# Review of antibody Fv variants against an HTH araC/xylS-type domain-containing protein

Target, an HTH araC/xylS-type domain-containing protein from a Gammaproteobacteria bacterium: MSSIQQLISEVDLTMLSPIQLAQEQGMSRRTLERHLQSKFAVTPLQLQHYARIKNARKILINSKQSLAAIALECGYYDQAHFNNHFKEQTGETPEAYRHRKLDRLKN

Starting Fv, numbered sequentially along each chain: VH: QVQLLESGAVLARPGTSVKISCKASGFSVLFYRMHWVKQRPGQGLEWIGGNFAFFDDTMYDPKFQGRVTITADTSTSTVFMELSSLRSEDTAVYYCARMYSDTLDYWGQGTLVTVSS VL: DIQMTQSPSSLSASVGDRVTITCKASQDIGKYLSWYQQKPEKAPKSLIYYTNNLEDGVPSRFSGSGSGTDYTLTISSLQPEDFATYYCLQDINGELTFGGGTKVEIK

A model of the two together, with the target as the first chain:
Amino acid sequence: MSSIQQLISEVDLTMLSPIQLAQEQGMSRRTLERHLQSKFAVTPLQLQHYARIKNARKILINSKQSLAAIALECGYYDQAHFNNHFKEQTGETPEAYRHRKLDRLKN
Amino acid sequence: QVQLLESGAVLARPGTSVKISCKASGFSVLFYRMHWVKQRPGQGLEWIGGNFAFFDDTMYDPKFQGRVTITADTSTSTVFMELSSLRSEDTAVYYCARMYSDTLDYWGQGTLVTVSS
Amino acid sequence: DIQMTQSPSSLSASVGDRVTITCKASQDIGKYLSWYQQKPEKAPKSLIYYTNNLEDGVPSRFSGSGSGTDYTLTISSLQPEDFATYYCLQDINGELTFGGGTKVEIK
């Protein structure tokens, strides 16, 4: 549990494949997949997706970069791909998230 | 196998608070959006709010803003909903539910809260 | 705030009838609409997500359609086990709104 949360915070998961992530944890890919599935119902790829989105969320609220620029920086092909994936993983678009968080801070 | 087990029925007095729990097994609430839904006797479903623990993000329906607090304990994979300043219209069944791929795919059994005058 | 207007609030039909239930959103919800079935004293069960995708195990007599603000659930040939209350749910920006529900009674 804590080692997974520590991994998410300390390693750039957007740069690692599932095989590389397993190597960083000192286990086979199959062992990593079994562990994540049994404890969390998540795959290594899904974990990488969440980590990428977590990084994008930080940039969205800590900068004024355009959505297109953020998409590129976070490894998406374009803004539309970023918008769709962000919505799929979090339930809202990047624009809606930025607006909601910045409006909350003003208020 | 995925299951959501809620805490037992509650009888409360007006003006008090209630805190109900939803324990997840077969997955961790850390990685899934978890929602609370209210249903008054003979009435429809009403969204209260939701929590996504991985992102430390909580959202509430404005009708409940200020009276409800949704929290999660990821070490026990449990989500909580606390509702304060209880009134008679808060008498309802309260469901927890997991959101996955734009659907509430697993639901708790529901917790009956009865607020007696 | 997105309002969902579901109609009718109730209906009676015979086994074999075609049943149509509609939900109208106060603004464009981008097909982010799901349908649920609830039987007495039970939790709701997911039927359809993203307008027209059937959940696993849901009979093919259930179908969904719509876009923009107008969405429809259709039961092509009503069966005795379809007696239930049906709800739509919108999830375009992470804040959820249920329709008022439709109680389907079998004659």

All structures and binding effects described here were computational predictions, not measurements.

1. Histidine in place of heavy-chain Phe52 left predicted binding about the same. The phenylalanine had rested against target Tyr50, whereas histidine hydrogen-bonded to the backbone of target Gln89. Heavy-chain Arg33 gained a bond to the target's Thr90 backbone but approached its like-charged Arg57 and Arg100. Gains and losses may have cancelled, and the starting design remained the running best.

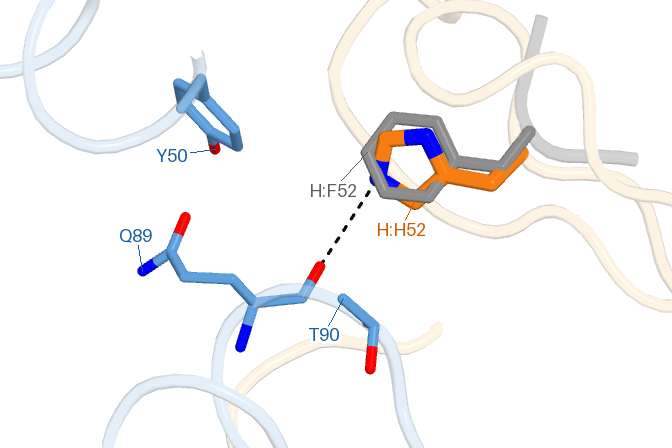
Histidine (new side chain, orange) in place of heavy-chain Phe52 (old side chain, gray), with target Tyr50, Gln89 and Thr90 in blue. Each close-up shows one of several predicted models, with close polar atoms joined by dashes; the description keeps to bonds found in a majority of the models.

2. Tyrosine in place of heavy-chain Phe55, with leucine in place of light-chain Gly94, was predicted to improve binding. Tyrosine kept the ring's contacts with target Ile53, Lys54, Arg57 and Thr90 and added a hydrogen bond to the target's Tyr50 backbone. Leucine traded glycine's backbone bond to target Gly91 for packing against Gly91, Glu92 and Arg100. Either mutation could explain the gain, and both were carried forward.

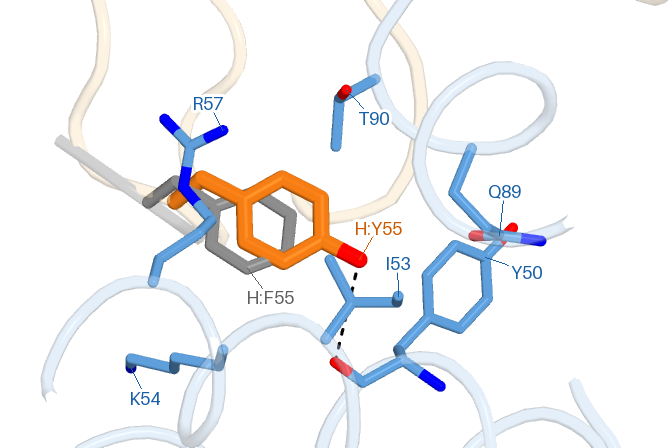
Tyrosine in place of heavy-chain Phe55, with target Tyr50, Ile53, Lys54, Arg57 and Thr90.

3. Leucine in place of both heavy-chain Phe54 and light-chain Asn93 gave a predicted loss. The phenylalanine had spanned target Ile8, Tyr50, Ala51 and Lys54, while its replacement reached only Tyr50. Light-chain position 93 merely grazed target Gly91 before and after, so the missing ring seemed the likelier cause.

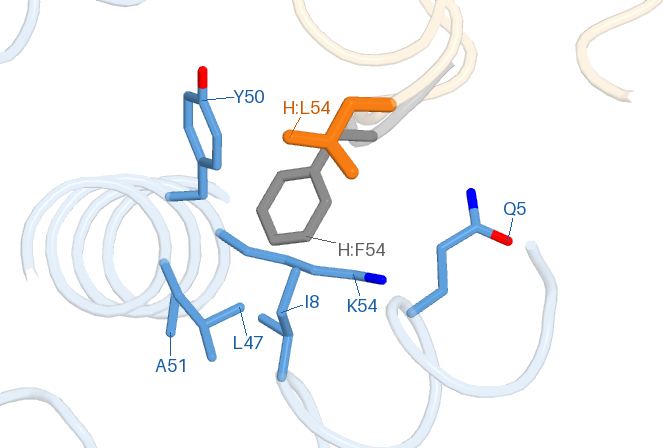
Leucine in place of heavy-chain Phe54, with target Ile8, Tyr50, Ala51 and Lys54.

4. Leucine in place of heavy-chain Ser28 and glutamate in place of heavy-chain Arg33 were together predicted to impair binding severely. The serine had lain against target Phe40 and the arginine against target Thr90. The variant could not be placed reliably on the target, so no contacts showed whether added bulk or reversed charge was responsible.

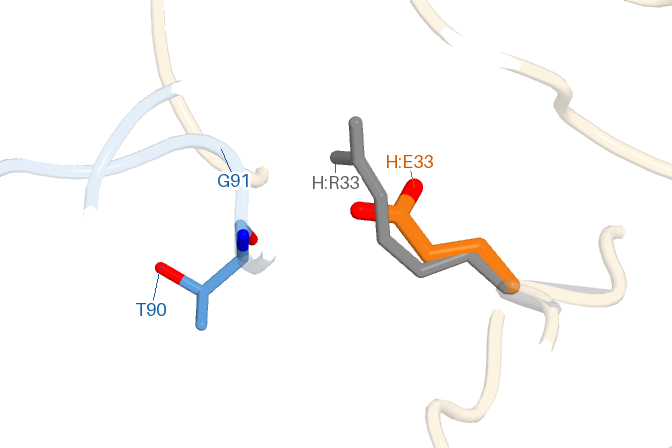
Glutamate in place of heavy-chain Arg33, overlaid on the earlier design's pose, with target Thr90 and Gly91.

5. Tyrosine in place of heavy-chain Phe54, with asparagine in place of heavy-chain Asp102, was predicted to boost binding. The ring still met target Tyr50, Ala51 and Lys54, and exchanged contact with target Ile8 for packing and a hydrogen bond with Asp12, whose carboxylate is a natural partner for a hydroxyl. Heavy-chain position 102 made no consistent contact in either form, although removing its charge may have mattered. Both mutations joined the running best.

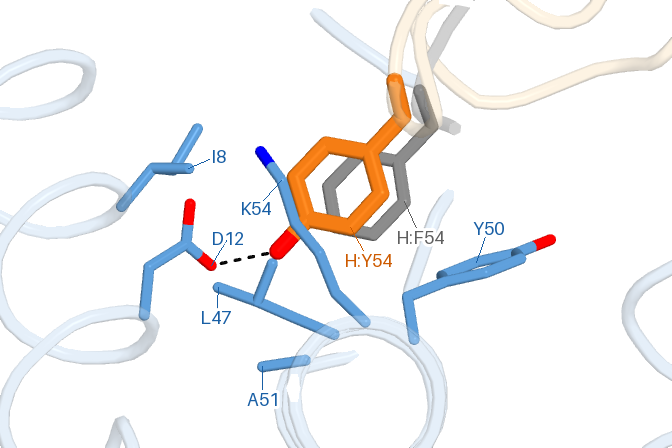
Tyrosine in place of heavy-chain Phe54, with target Ile8, Asp12, Tyr50, Ala51 and Lys54.

6. Aspartate in place of heavy-chain Phe31 brought a large predicted loss. The phenylalanine, in CDR-H1, had occupied a hydrophobic patch formed by target Ile8, Phe40, Val42, Leu47 and Tyr50. No dependable model of the new complex emerged, but a short, charged side chain would probably cover little of this patch and be costly to bury.

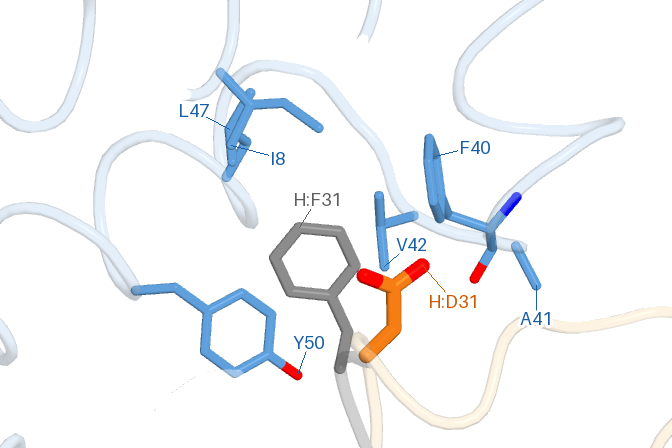
Aspartate in place of heavy-chain Phe31, overlaid on the earlier design's pose, with target Phe40, Val42, Leu47 and Tyr50.

7. Glutamate in place of heavy-chain Asp57 was predicted to diminish binding. Both acids formed salt bridges with target Arg57, Arg100 and Lys101, and both sat near the like charge of target Glu92. The contacts did not explain the loss, though the longer side chain may have fitted less comfortably.

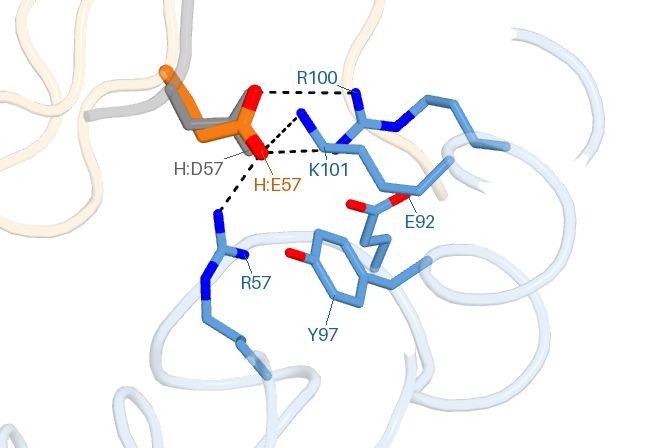
Glutamate in place of heavy-chain Asp57, with target Arg57, Glu92, Arg100 and Lys101.

8. With isoleucine in place of heavy-chain Tyr54, the result was a predicted loss. Isoleucine still touched target Tyr50 and kept its backbone bond to target Lys54, but gave up the hydrogen bond to Asp12 and the packing against Asp12, Ala51 and Lys54. Neighbouring heavy-chain Tyr55 also lost its bond to the target backbone. As with leucine, an aliphatic side chain appeared to lack the ring's reach.

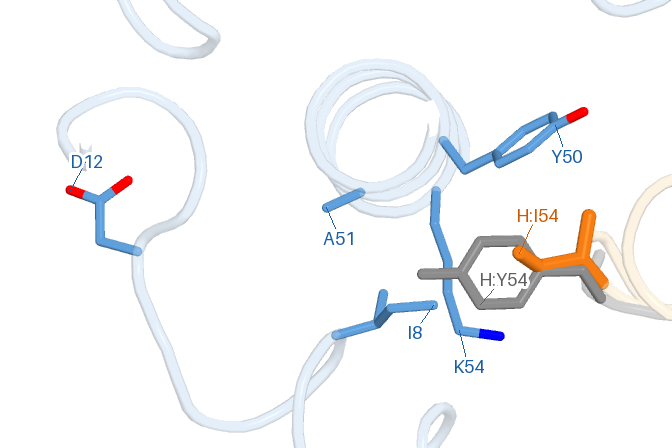
Isoleucine in place of heavy-chain Tyr54, with target Asp12, Tyr50, Ala51 and Lys54.

9. Arginine in place of heavy-chain Met99 produced a predicted gain. Methionine at this CDR-H3 position had made no lasting contact, whereas arginine hydrogen-bonded to the backbone of target Lys87 and Glu88, near the end of a helix. Its long side chain is well suited to donating bonds to exposed carbonyls, which apparently outweighed the nearby positive charge of target Lys87. This variant became the running best.

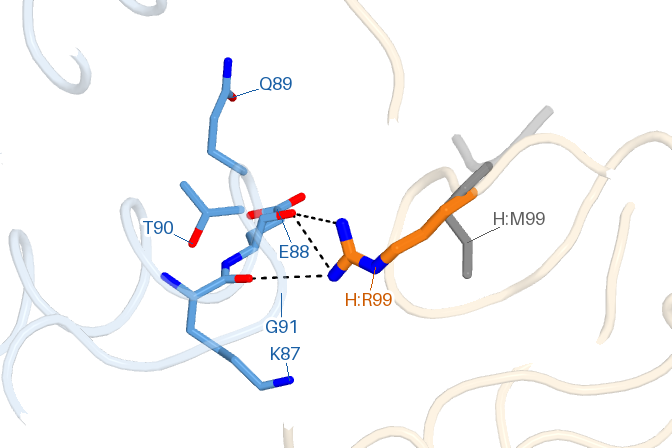
Arginine in place of heavy-chain Met99, with target Lys87 through Gly91.

10. Serine in place of heavy-chain Asp57, with valine in place of light-chain Ile92, was predicted to diminish binding sharply. In the running best, the aspartate formed salt bridges with target Arg57 and Arg100, and the isoleucine bonded to target Lys87 through its backbone. The variant's position on the target was uncertain. Since valine could offer the same backbone bond, the lost charge was the more plausible cause, though it was not tested alone.

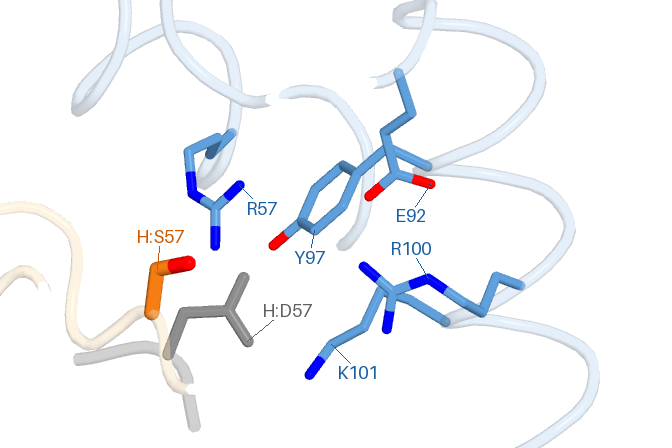
Serine in place of heavy-chain Asp57, with target Arg57, Glu92, Arg100 and Lys101.

11. Tryptophan in place of heavy-chain Phe27 and valine in place of light-chain Tyr32 were jointly predicted to impair binding. Tryptophan only skimmed target Ala41, much as phenylalanine had, while valine lost the tyrosine's contact with target Lys87. Hydrogen bonds from heavy-chain Tyr54 to target Asp12 and from heavy-chain Arg99 to target Lys87 also disappeared. The share of each mutation remained unclear.

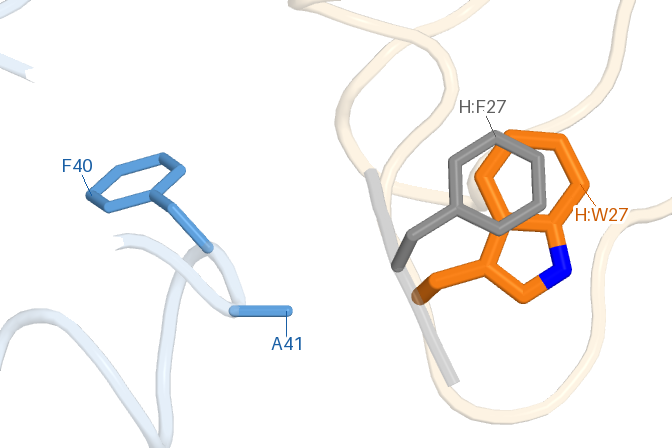
Tryptophan in place of heavy-chain Phe27, with target Phe40 and Ala41.

12. Phenylalanine in place of heavy-chain Ser28, with tryptophan in place of heavy-chain Asp57, led to a large predicted loss. The variant put a bulky ring where serine had met target Phe40 and removed the acid facing target Arg57 and Arg100. Crowding or lost salt bridges could have been responsible, but the modelled complex was too uncertain to tell.

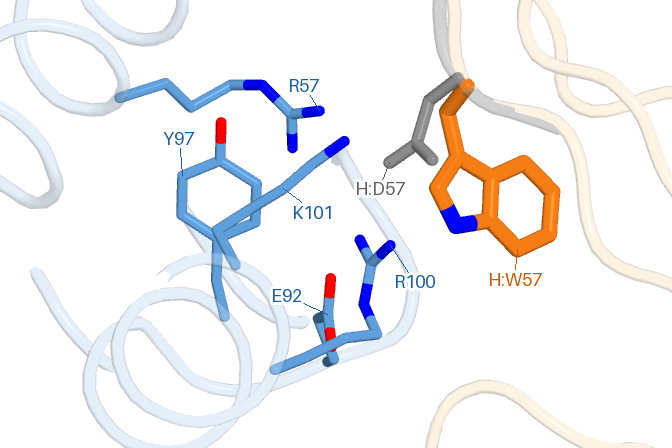
Tryptophan in place of heavy-chain Asp57, overlaid on the earlier design's pose, with target Arg57, Arg100 and Lys101.

13. Aspartate in place of light-chain Tyr32 was predicted to diminish binding. A salt bridge with target Lys87 replaced the ring's packing against that residue. Meanwhile, heavy-chain Arg99 lost its bond to the same lysine's backbone, and heavy-chain Tyr54 lost contact with target Asp12. The new charge pair apparently did not repay these losses.

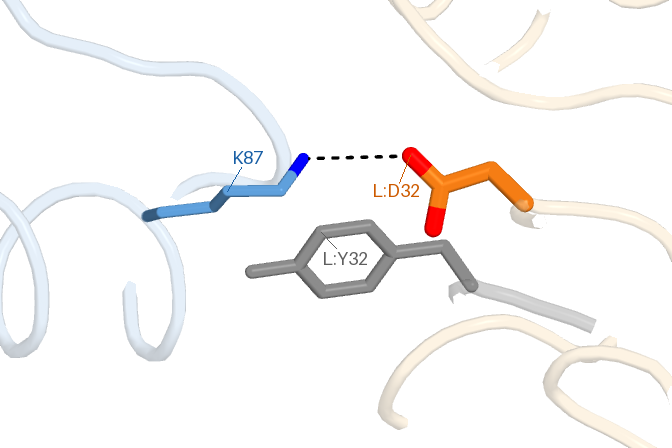
Aspartate in place of light-chain Tyr32, with target Lys87.

14. Valine in place of heavy-chain Phe31 was predicted to impair binding greatly. It retained contact with target Val42 and Tyr50, including the backbone hydrogen bond, but no longer reached target Phe40 or Leu47. Together with the aspartate variant, this suggested that the patch needed a side chain that was large as well as hydrophobic.

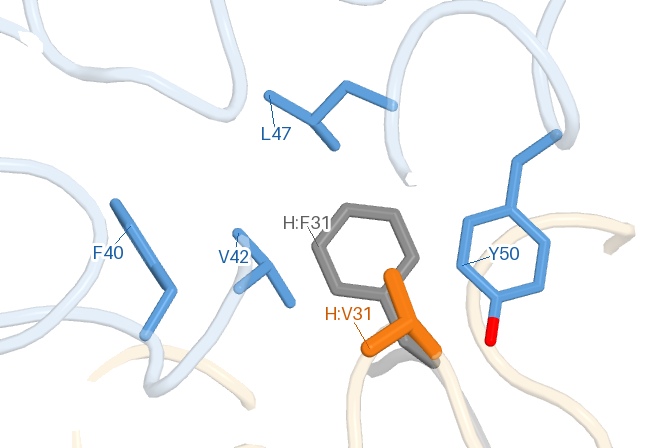
Valine in place of heavy-chain Phe31, with target Phe40, Val42, Leu47 and Tyr50.

15. Phenylalanine in place of both heavy-chain Tyr54 and Tyr55 resulted in a predicted loss. Much of the ring packing survived, but the hydrogen bonds to target Asp12 and the Tyr50 backbone were gone. Because only the hydroxyls were removed, the variant supported their value as a pair without separating their contributions.

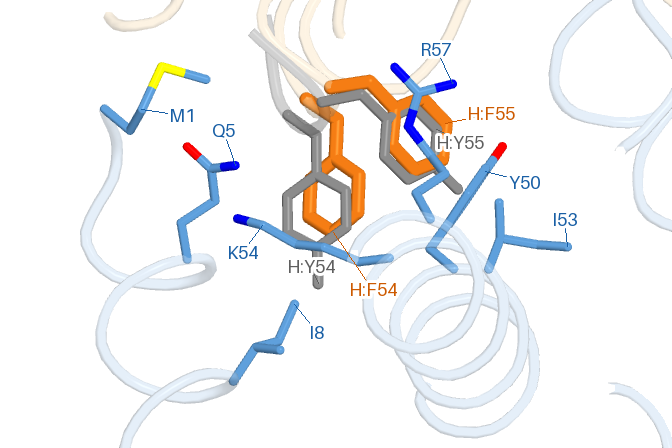
Phenylalanine in place of heavy-chain Tyr54 and Tyr55, with target Ile8, Tyr50, Ile53, Lys54 and Arg57.

16. Leucine in place of heavy-chain Arg99, with glycine in place of light-chain Leu94, gave a steep predicted loss. The new leucine could not supply arginine's bonds to the backbone of target Lys87 and Glu88. Glycine recovered its backbone bond to target Gly91 but had no side chain to cover Gly91 and Glu92. Both changes plausibly contributed.

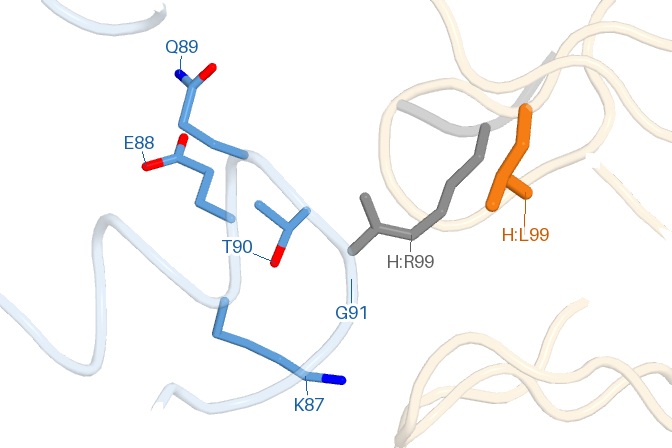
Leucine in place of heavy-chain Arg99, with target Lys87 through Gly91.

17. Tyrosine in place of both light-chain Ile92 and Leu94 was predicted to diminish binding greatly. Position 92 kept its backbone bond to target Lys87, while the ring at 94 met target Glu92 and Arg100 but left Gly91. Heavy-chain Arg99 also lost its bond to target Lys87. Extra bulk in CDR-L3 may have disturbed the fit, although these modest changes did not fully explain so large a loss.

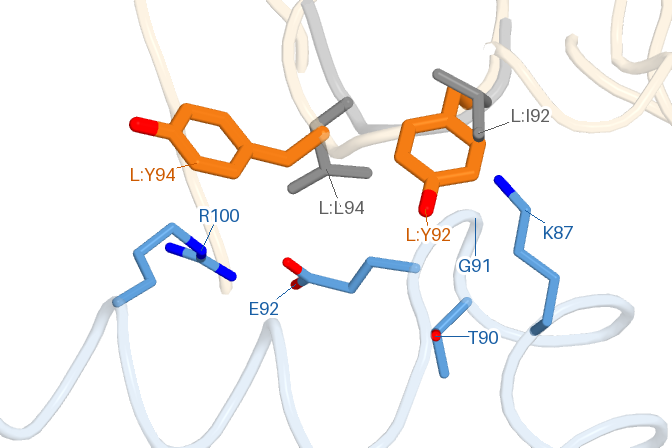
Tyrosine in place of light-chain Ile92 and Leu94, with target Lys87, Gly91, Glu92 and Arg100.

18. Threonine in place of heavy-chain Ser28, with leucine in place of light-chain Tyr32, yielded a large predicted loss. Threonine stayed against target Phe40, but leucine scarcely reached target Lys87. Heavy-chain Phe31 lost its backbone bond to target Tyr50, and heavy-chain Tyr54 parted from target Asp12. The loss was consistent with the other replacements of light-chain Tyr32, though a cost from threonine could not be excluded.

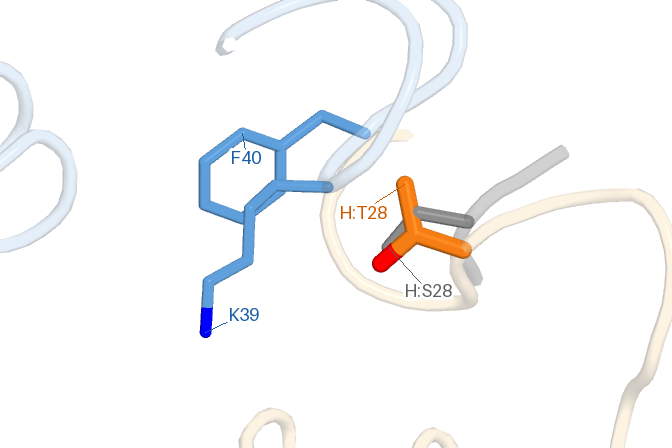
Threonine in place of heavy-chain Ser28, with target Lys39 and Phe40.

The best design overall was variant 9: VH: QVQLLESGAVLARPGTSVKISCKASGFSVLFYRMHWVKQRPGQGLEWIGGNFAYYDDTMYDPKFQGRVTITADTSTSTVFMELSSLRSEDTAVYYCARRYSNTLDYWGQGTLVTVSS VL: DIQMTQSPSSLSASVGDRVTITCKASQDIGKYLSWYQQKPEKAPKSLIYYTNNLEDGVPSRFSGSGSGTDYTLTISSLQPEDFATYYCLQDINLELTFGGGTKVEIK

It carried heavy-chain Tyr54, Tyr55, Arg99 and Asn102 and light-chain Leu94. Together they gave a large predicted gain over the start, with moderate confidence in the modelled interface.

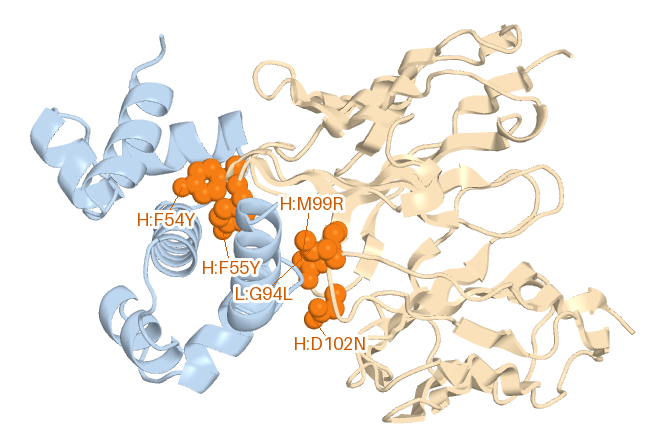
The whole final complex, with the target pale blue, the binder pale orange and side chains that differ from the start as orange spheres.

Against this target, the predictions favored an aromatic core around target Tyr50. Heavy-chain Phe31 supplied a large hydrophobic ring for the target's Phe40, Val42 and Leu47, while heavy-chain Tyr54 and Tyr55 combined packing with hydrogen bonds to target Asp12 and the Tyr50 backbone. Beside this core, they favored a short acid at heavy-chain position 57, facing target Arg57 and Arg100, and arginine at heavy-chain position 99, reaching the backbone of target Lys87 and Glu88. In the light chain, they preferred Tyr32 against target Lys87 and, on evidence from paired mutations only, Leu94 against target Gly91 and Glu92.

The predictions disfavored smaller or charged replacements for heavy-chain Phe31 and light-chain Tyr32, aliphatic residues at heavy-chain position 54, and even glutamate in place of heavy-chain Asp57. Larger residues at heavy-chain position 28 and tyrosines at light-chain positions 92 and 94 accompanied large predicted losses, although none was tested alone.